Designing a minibinder against a bacterial nucleotidyl transferase domain

The binder covered a mixed surface of a bacterial polymerase nucleotidyl transferase domain-containing protein: a helix bearing aromatic and acidic side chains, neighbouring strands and loops rich in aspartate, and a small serine-lined hydrophobic patch. All structures and binding outcomes here came from computer prediction, and none was measured.

Target sequence: MAVKTLHTKDEILKLLEENREQIKEFGVSKLGLFGSYAKNEQTEESDMDFLVLFDEGQKNYDNLFHTAEYLESLFGCEVDVLTDKSISSWLKPYIDEHIVYVEFND

Starting binder, 86 residues: SDEVKALADIFFNPDAELDEEDLIRALRFILPGDDEAVREILAELEAIEDPVERGKAFMRILRRLAKRSPEARKRVKTFFNAYGLQ

Predicted starting complex, target first:
């Protein structure tokens, strides 16, 4: 039986783009991949970390909840989601160092 | 309410001292009458020293609680939406 492979950064970004229509339905304007997966340092024990940004008026818990559930289903692993309010202004520079964004709106 | 927003700011603000009483109050709002669950969650969060990891853990806990019951989901939504309107 084949062992499930770890997603690479590039595979994650490609899957996000391929599934953009569903992600947009949650009011998501942009996803930022950060943490070990953004640095290609992930192991089988790593969580997949996302910063979620919403279109105006779409930031609410239902949309965040459904985004997290969808991403876990899409990637088959636990996903941690944060919003910009979940990250204080002093922590943002550390996350931004390696964060990679996918934008879903023009 | 304003009290819930203040507790959320304390929890996610690195310049604020993390007050156990404030955390207990927030968790009791979400989980009324379930002191055992409140104590377990508090212990989990207090064991995490890194603020980024603590923030991730808190968001993961909110999702876990939101799956527990329709009432818990309603209280999590109330907490988050008050916090997220800042």
């Amino acid at each position: 039986m084949a062992v499930k492979t770890l997603h690479t950064k590039d595979e994650i970004l490609k899957l996000l783009e391929e599934n953009r229509e569903q992600i947009k339905e949650f009011g998501v304007s942009k996803l930022g991949l950060f943490g070990s997966y953004a640095k290609n340092e992930q192991t089988e024990e790593s969580d997949m970390d996302f910063l979620v940004l919403f279109d105006e008026g779409q930031k609410n818990y239902d949309n965040l909840f459904h985004t997290a559930e969808y991403l876990e289903s899409l990637f088959g692993c636990e996903v941690d989601v944060l919003t910009d309010k979940s990250i204080s202004s002093w922590l943002k520079p550390y996350i931004d160092e390696h964060i990679v964004y996918v934008e879903f709106n023009d | 309410s304003d009290e819930v927003k203040a507790l959320a700011d304390i929890f996610f603000n690195p310049d604020a001292e993390l007050d156990e009483e404030d955390l207990i109050r927030a968790l009791r709002f979400i989980l009324p009458g379930d002191d055992e669950a409140v104590r377990e969650i508090l212990a989990e969060l207090e064991a995490i020293e890194d603020p980024v990891e603590r923030g991730k853990a808190f968001m993961r806990i909110l999702r876990r609680l939101a799956k527990r019951s329709p009432e818990a989901r309603k209280r999590v939504k109330t907490f988050f939406n008050a916090y997220g309107l800042q």

Binder helix 4 initially faced the target's acidic groups, while helix 5 lay against the target's Tyr61. Each variant was built on the incumbent, the best design so far, and compared with it. All substitutions were in the binder and came in groups, so none could be judged alone.

1. Should the binder carry threonine in place of Gly55 and alanine in place of Lys77, the model indicated, its affinity would rise greatly. Gly55 had only grazed the target's Leu82, whereas threonine rested on the target's Ser86. Ala77 kept lysine's contact with the target's Tyr61 but gave up a salt bridge to its Asp62. Binder Phe80 and Asn81 also gained contacts, so closer seating may have outweighed the lost charge pair. This variant became the incumbent.

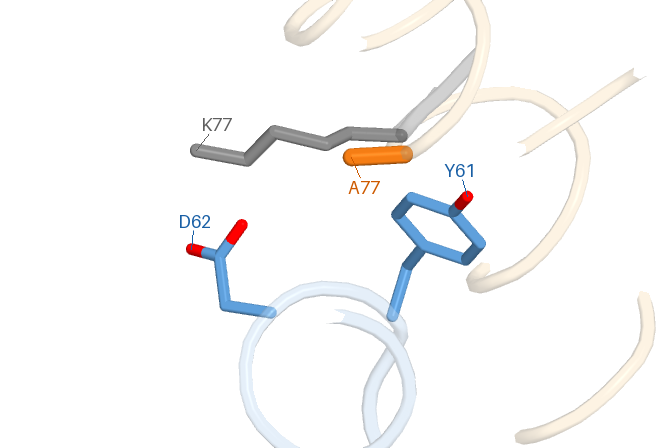
Alanine in place of Lys77 beside Tyr61 and Asp62, with the old side chain gray, the new one orange and target residues blue. Only one of the repeated predictions is pictured each time, with dashes for its possible hydrogen bonds; some don't hold up in repeat predictions, and the text doesn't count them.

2. With glycine in place of Pro51, alanine in place of Lys56 and glutamate in place of Arg63, the binder was predicted to hold the target far less firmly. No reliable complex emerged. Pro51 had touched the target's Trp90 and Leu91, Lys56 had paired with its Asp49, and Arg63 with its Glu69 and Glu72. A glutamate facing those glutamates would probably be repelled.

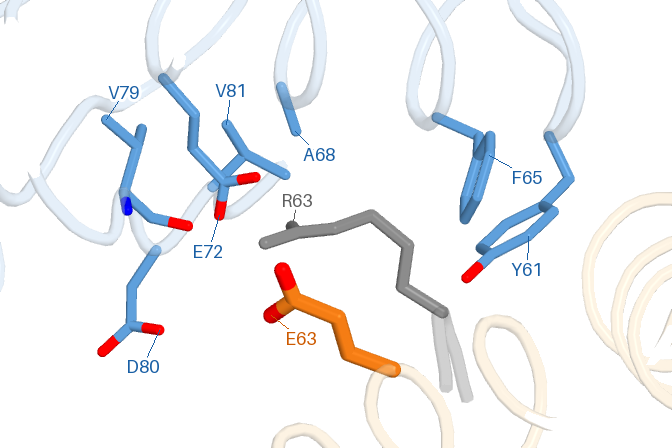
Glutamate in place of Arg63, with target Phe65, Ala68, Glu72 and Val79.

3. The modelled grip of the variant with alanine in place of Val52 and glutamine in place of Arg63 loosened. Ala52 still touched the target's Leu91. Arg63 had made two salt bridges, lain against the target's Phe65 and Ala68, and hydrogen-bonded to the backbones of its Tyr61 and Val79. Glutamine offered only a hydrogen bond to the target's Glu72, suggesting that this site needed arginine's reach and charge.

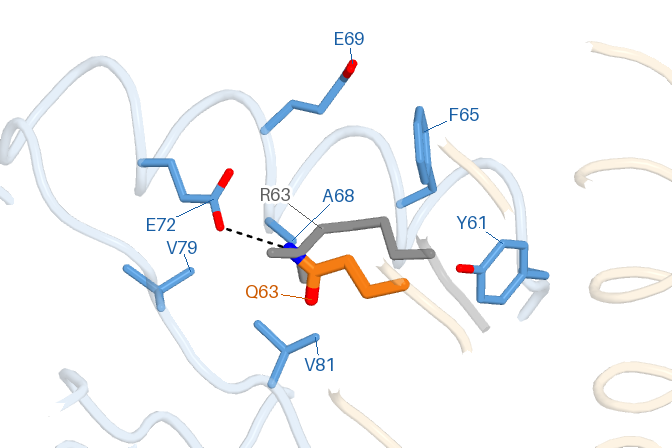
Glutamine in place of Arg63, with target Phe65, Glu69, Glu72 and Val79.

4. Next came methionine in place of Glu46, glutamate in place of Ala77 and methionine in place of Phe80. The predicted verdict was a severely impaired binder, with no dependable placement. Glu46 had lacked lasting contacts, while Phe80 had covered the target's Asn60, Tyr61, Leu64 and Thr83. Glu77 may have brought negative charge too near the target's Asp62.

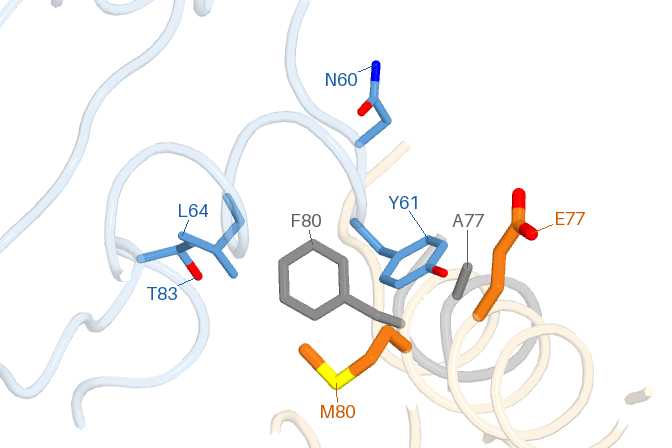
Methionine in place of Phe80 and glutamate in place of Ala77, with target Asn60, Tyr61, Leu64 and Thr83.

5. Given methionine in place of Leu62, tyrosine in place of Ala66, glutamate in place of Lys67 and arginine in place of Asn81, affinity was expected to fall. Met62, like leucine, merely brushed the target's Tyr61. Tyr66 gained a hydrogen bond to the target's Asp62, but binder Arg73 lost its salt bridge there. Glu67 turned attraction to the target's Glu69 into a like-charge encounter, and Arg81 lost asparagine's bond to the target's Tyr61 backbone. These losses probably outweighed the gain.

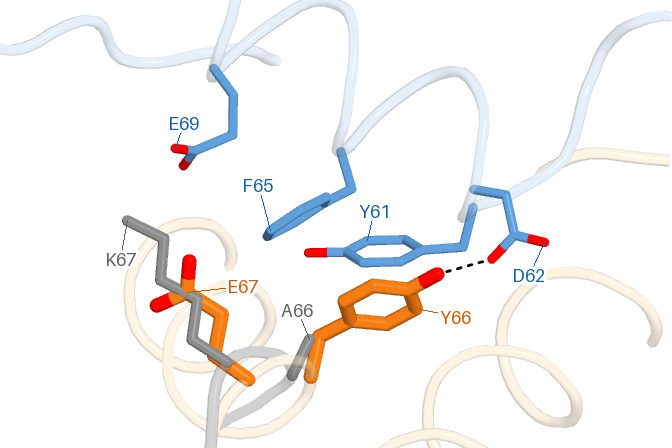
Tyrosine in place of Ala66 and glutamate in place of Lys67, with target Tyr61, Asp62, Phe65 and Glu69.

6. With glutamate in place of both Asp15 and Pro51, and methionine in place of Phe80, the binder held the target more firmly in the prediction. Locally, contacts shrank: Glu15 lost a hydrogen bond to the target's Ser89, Glu51 only skimmed its Leu91, and Met80 retained only its Tyr61. However, binder Leu85 now lay against the target's Lys59 and Asn60, with a backbone hydrogen bond to the former. Flexible methionine may have let the binder's tail settle, and it seemed unlikely to explain variant 4 by itself. This became the incumbent.

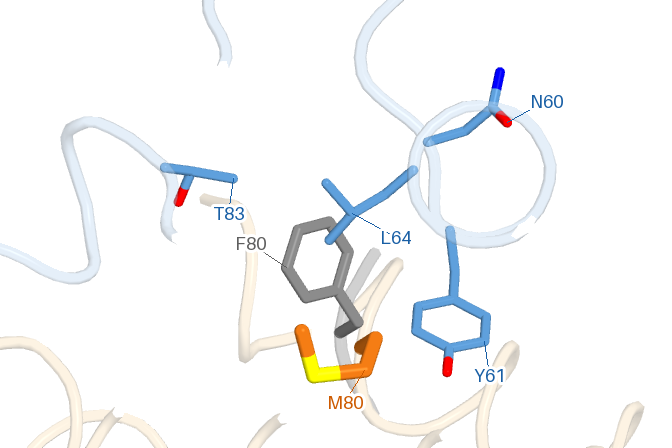
Methionine in place of Phe80, with target Asn60, Tyr61, Leu64 and Thr83.

7. The computed grip of the variant with tyrosine in place of Lys56, histidine in place of Val76 and tryptophan in place of Gln86 loosened sharply. The model found no convincing arrangement. Tyrosine could not reproduce lysine's salt bridge to the target's Asp49, and histidine may have crowded the target's Tyr61, where valine had sat. Gln86 had made a backbone hydrogen bond to the target's Lys85.

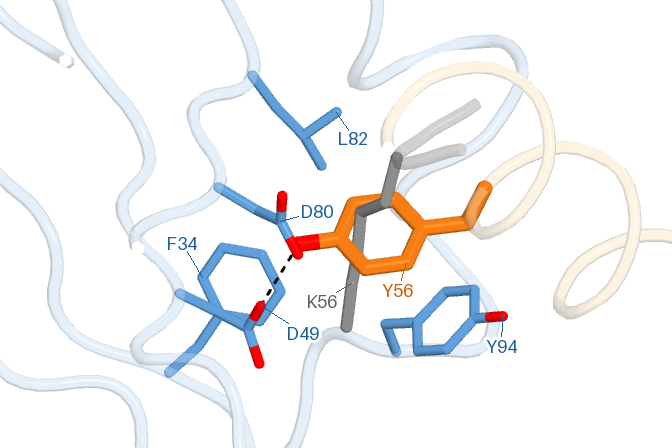
Tyrosine in place of Lys56, with target Asp49, Asp80 and Leu82.

8. For glycine in place of both Ala66 and Asn81, the predicted verdict was a much impaired binder. Gly66 lost alanine's contact with the target's Phe65, and Gly81 lost the bond to its Tyr61 backbone. Binder Arg63 and Leu85 also shed interactions. Glycine makes helices more flexible, which might explain these wider losses.

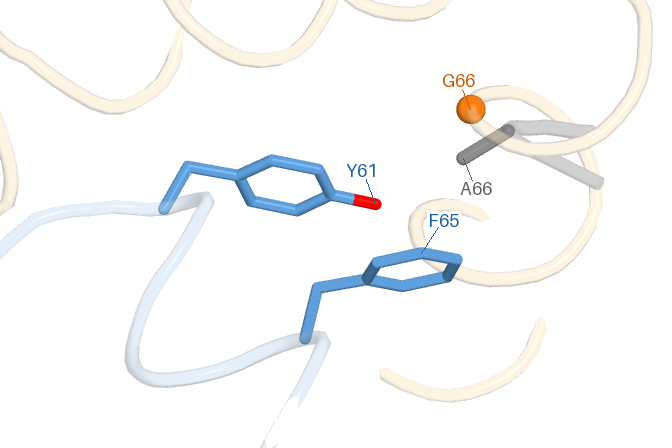
Glycine in place of Ala66, with target Tyr61 and Phe65.

9. Should the binder carry tryptophan in place of Phe12, arginine in place of Lys56, lysine in place of Leu62 and glutamate in place of Arg64, its computed affinity would fall steeply. No trustworthy complex formed. Phe12 had touched the target's Lys85, while binder Leu62 and Arg64 had made little or no contact. Arg56 preserved the positive charge, so its bulkier tip, or the accompanying changes, may have been responsible.

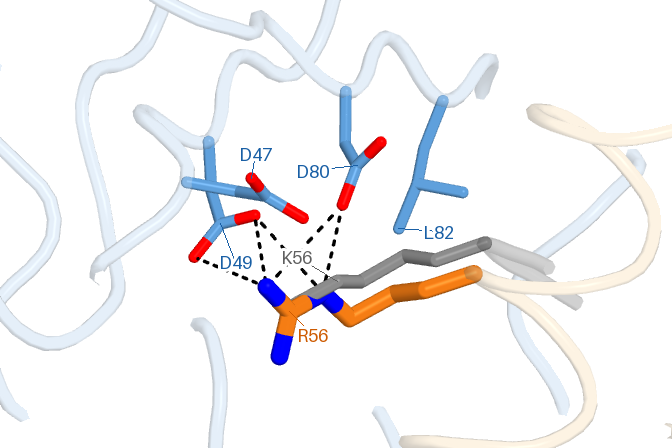
Arginine in place of Lys56, with target Asp47, Asp49, Asp80 and Leu82.

10. With leucine in place of Lys56 and methionine in place of both Arg64 and Leu85, the binder was modelled as holding far less firmly. Its position became uncertain. Leucine could not pair with the target's Asp49, and Met85 may have disturbed the tail's fit along the target's Lys59, Asn60, Tyr61 and Thr83.

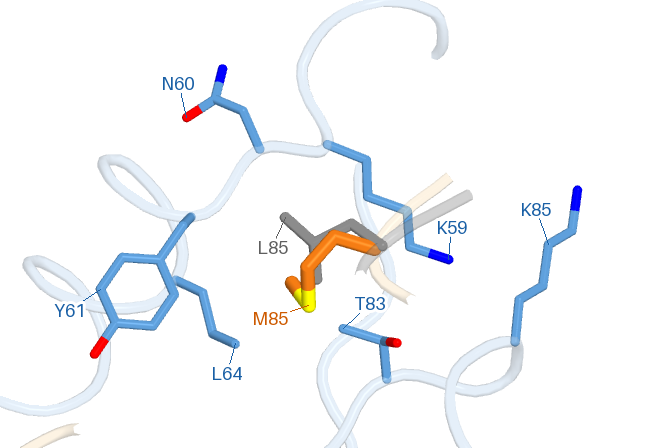
Methionine in place of Leu85, with target Lys59, Asn60, Tyr61 and Thr83.

11. The predicted grip of the variant with asparagine in place of Lys56 and methionine in place of Asn81 slackened greatly. No credible binding mode remained. Asparagine was short and uncharged for pairing with the target's Asp49, and methionine lacked an amide to bond with the target's Tyr61 backbone. Either loss could have mattered.

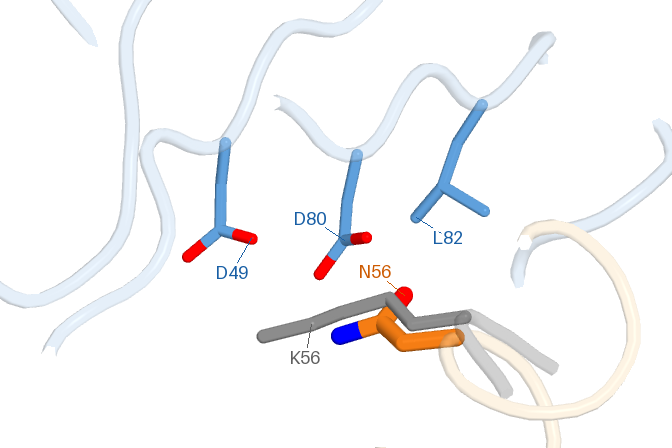
Asparagine in place of Lys56, with target Asp49, Asp80 and Leu82.

12. Another variant had glutamine in place of Met59, methionine in place of Leu62, proline in place of Val76 and lysine in place of Met80. The computed verdict was a badly impaired binder, without a settled position. Met59 and Leu62 had touched the target only lightly, whereas Val76 and Met80 had rested on its Tyr61. Proline may have distorted helix 5, and lysine introduced charge at a nonpolar contact.

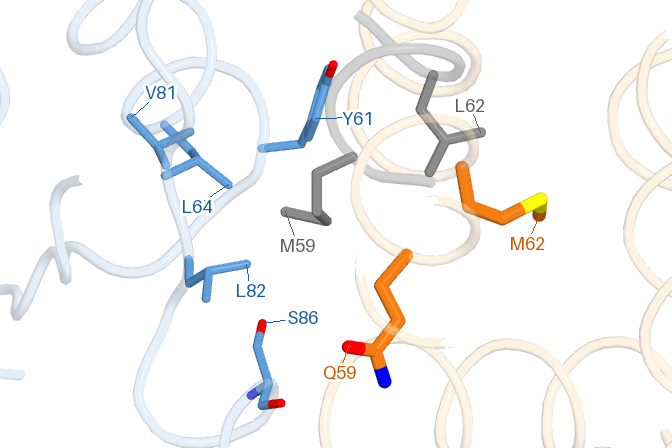
Glutamine in place of Met59 and methionine in place of Leu62, overlaid on the earlier design's pose, with target Tyr61, Leu64, Val81 and Leu82.

13. Were the binder given phenylalanine in place of Glu15 and tryptophan in place of Val76, its affinity was expected to drop markedly. The model could not place it reliably. Glu15 had made no persistent contact, while valine had lain directly against the target's Tyr61, perhaps leaving no room for tryptophan.

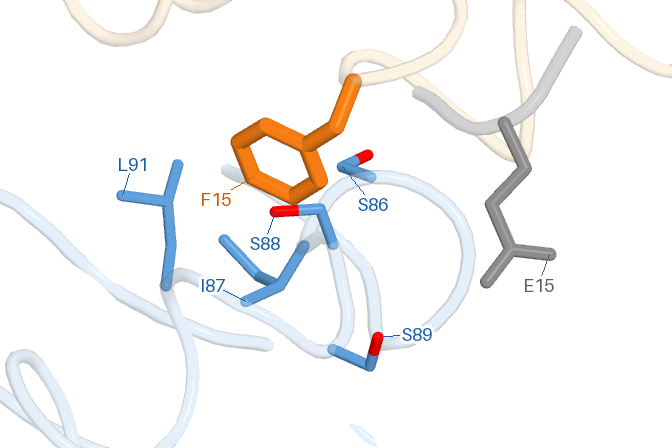
Phenylalanine in place of Glu15, overlaid on the earlier design's pose, with target Ser86, Ser88, Ser89 and Leu91.

14. With proline in place of Ala66 and glycine in place of Ala77, the binder's predicted hold was far weaker. No well-defined complex resulted. These alanines had touched the target's Phe65 and Tyr61, respectively. Both replacements favor helices poorly, so the supporting backbone may have suffered.

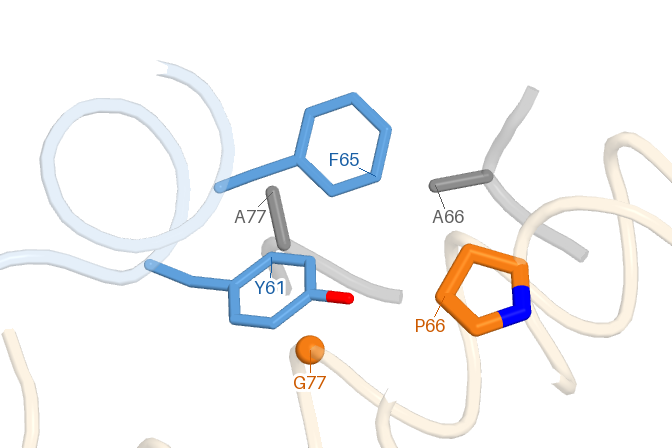
Proline in place of Ala66 and glycine in place of Ala77, with target Tyr61 and Phe65.

15. The modelled grip of the variant with alanine in place of Arg60, isoleucine in place of Arg64, valine in place of Ala77 and leucine in place of Asn81 loosened drastically. Its placement was unreliable. Arg60 had bridged the target's Asp47, Glu78 and Asp80, which alanine could not do. Leu81 also lacked asparagine's hydrogen-bonding group, so several losses probably combined.

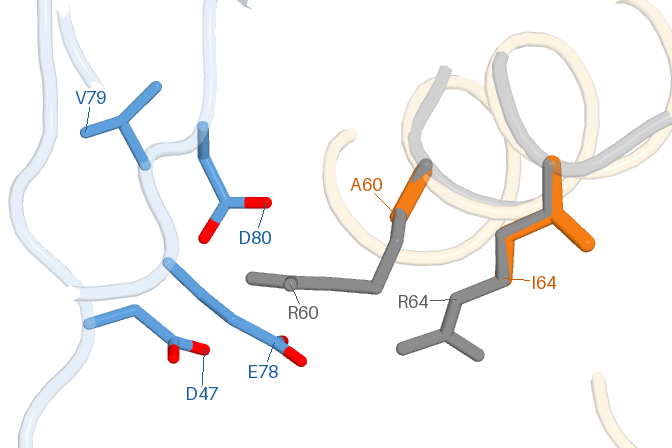
Alanine in place of Arg60 and isoleucine in place of Arg64, overlaid on the earlier design's pose, with target Asp47, Glu78 and Asp80.

16. For glutamate in place of Ala6, leucine in place of Val52, histidine in place of Arg73 and glutamate in place of Lys74, the predicted verdict was an improved binder. Binder positions 6 and 74 stayed off the interface. Leu52 traded valine's packing on the target's Leu91 for light contacts with its Phe34, Leu82 and Leu91. His73 stayed against the target's Phe65 and met its Asp62 with a hydrogen bond instead of a salt bridge. Binder Glu51 gained a hydrogen bond to the target's Ser88. These modest shifts did not clearly explain the gain, but the variant became the incumbent.

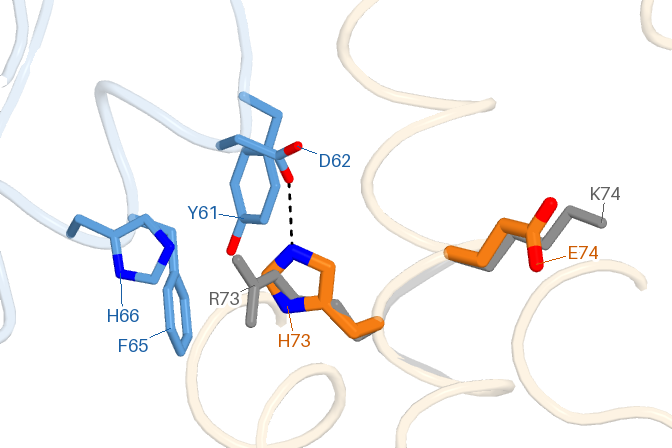
Histidine in place of Arg73 and glutamate in place of Lys74, with target Tyr61, Asp62, Phe65 and His66.

Variant 16 was the best overall, carrying forward the substitutions of variants 1 and 6. Its interface was modelled confidently, and its predicted binding far surpassed that of the start.

Final binder: SDEVKELADIFFNPEAELDEEDLIRALRFILPGDDEAVREILAELEAIEDELERTKAFMRILRRLAKRSPEAHERVATFMNAYGLQ

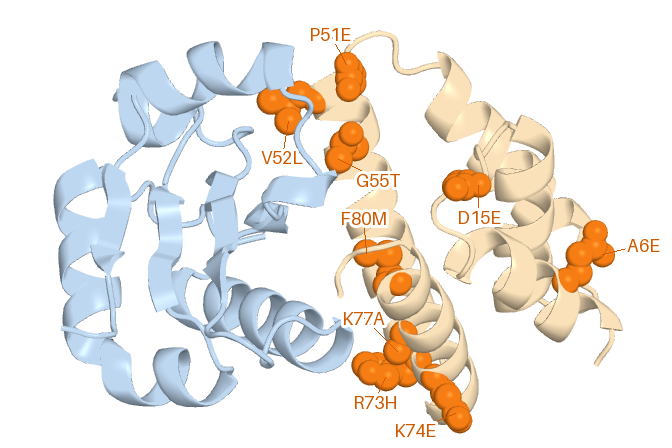
The final complex, with the target pale blue, the binder pale orange and side chains differing from the start as orange spheres.

The predictions favored positive side chains along helix 4: Lys56 for the target's Asp49, Arg60 for its Asp47, Glu78 and Asp80, Arg63 for its Glu69 and Glu72, and Lys67 for its Glu69. Around the target's Tyr61 and Phe65, they favored small or flexible nonpolar residues, namely binder Ala66, Val76, Ala77, Met80 and Leu85, with Asn81 bonding to the target backbone. At the edges, binder Thr55 met the target's Ser86, Glu51 bonded to its Ser88 and Trp90, and His73 to its Asp62, where a salt bridge appeared dispensable.

With the caution that substitutions were never tested singly, the predictions argued against replacing Lys56 or Asn81, removing or reversing the charges facing the target's acids, putting bulky rings at binder positions 66 and 76, and introducing glycine or proline into the helices beside the target's aromatic pair.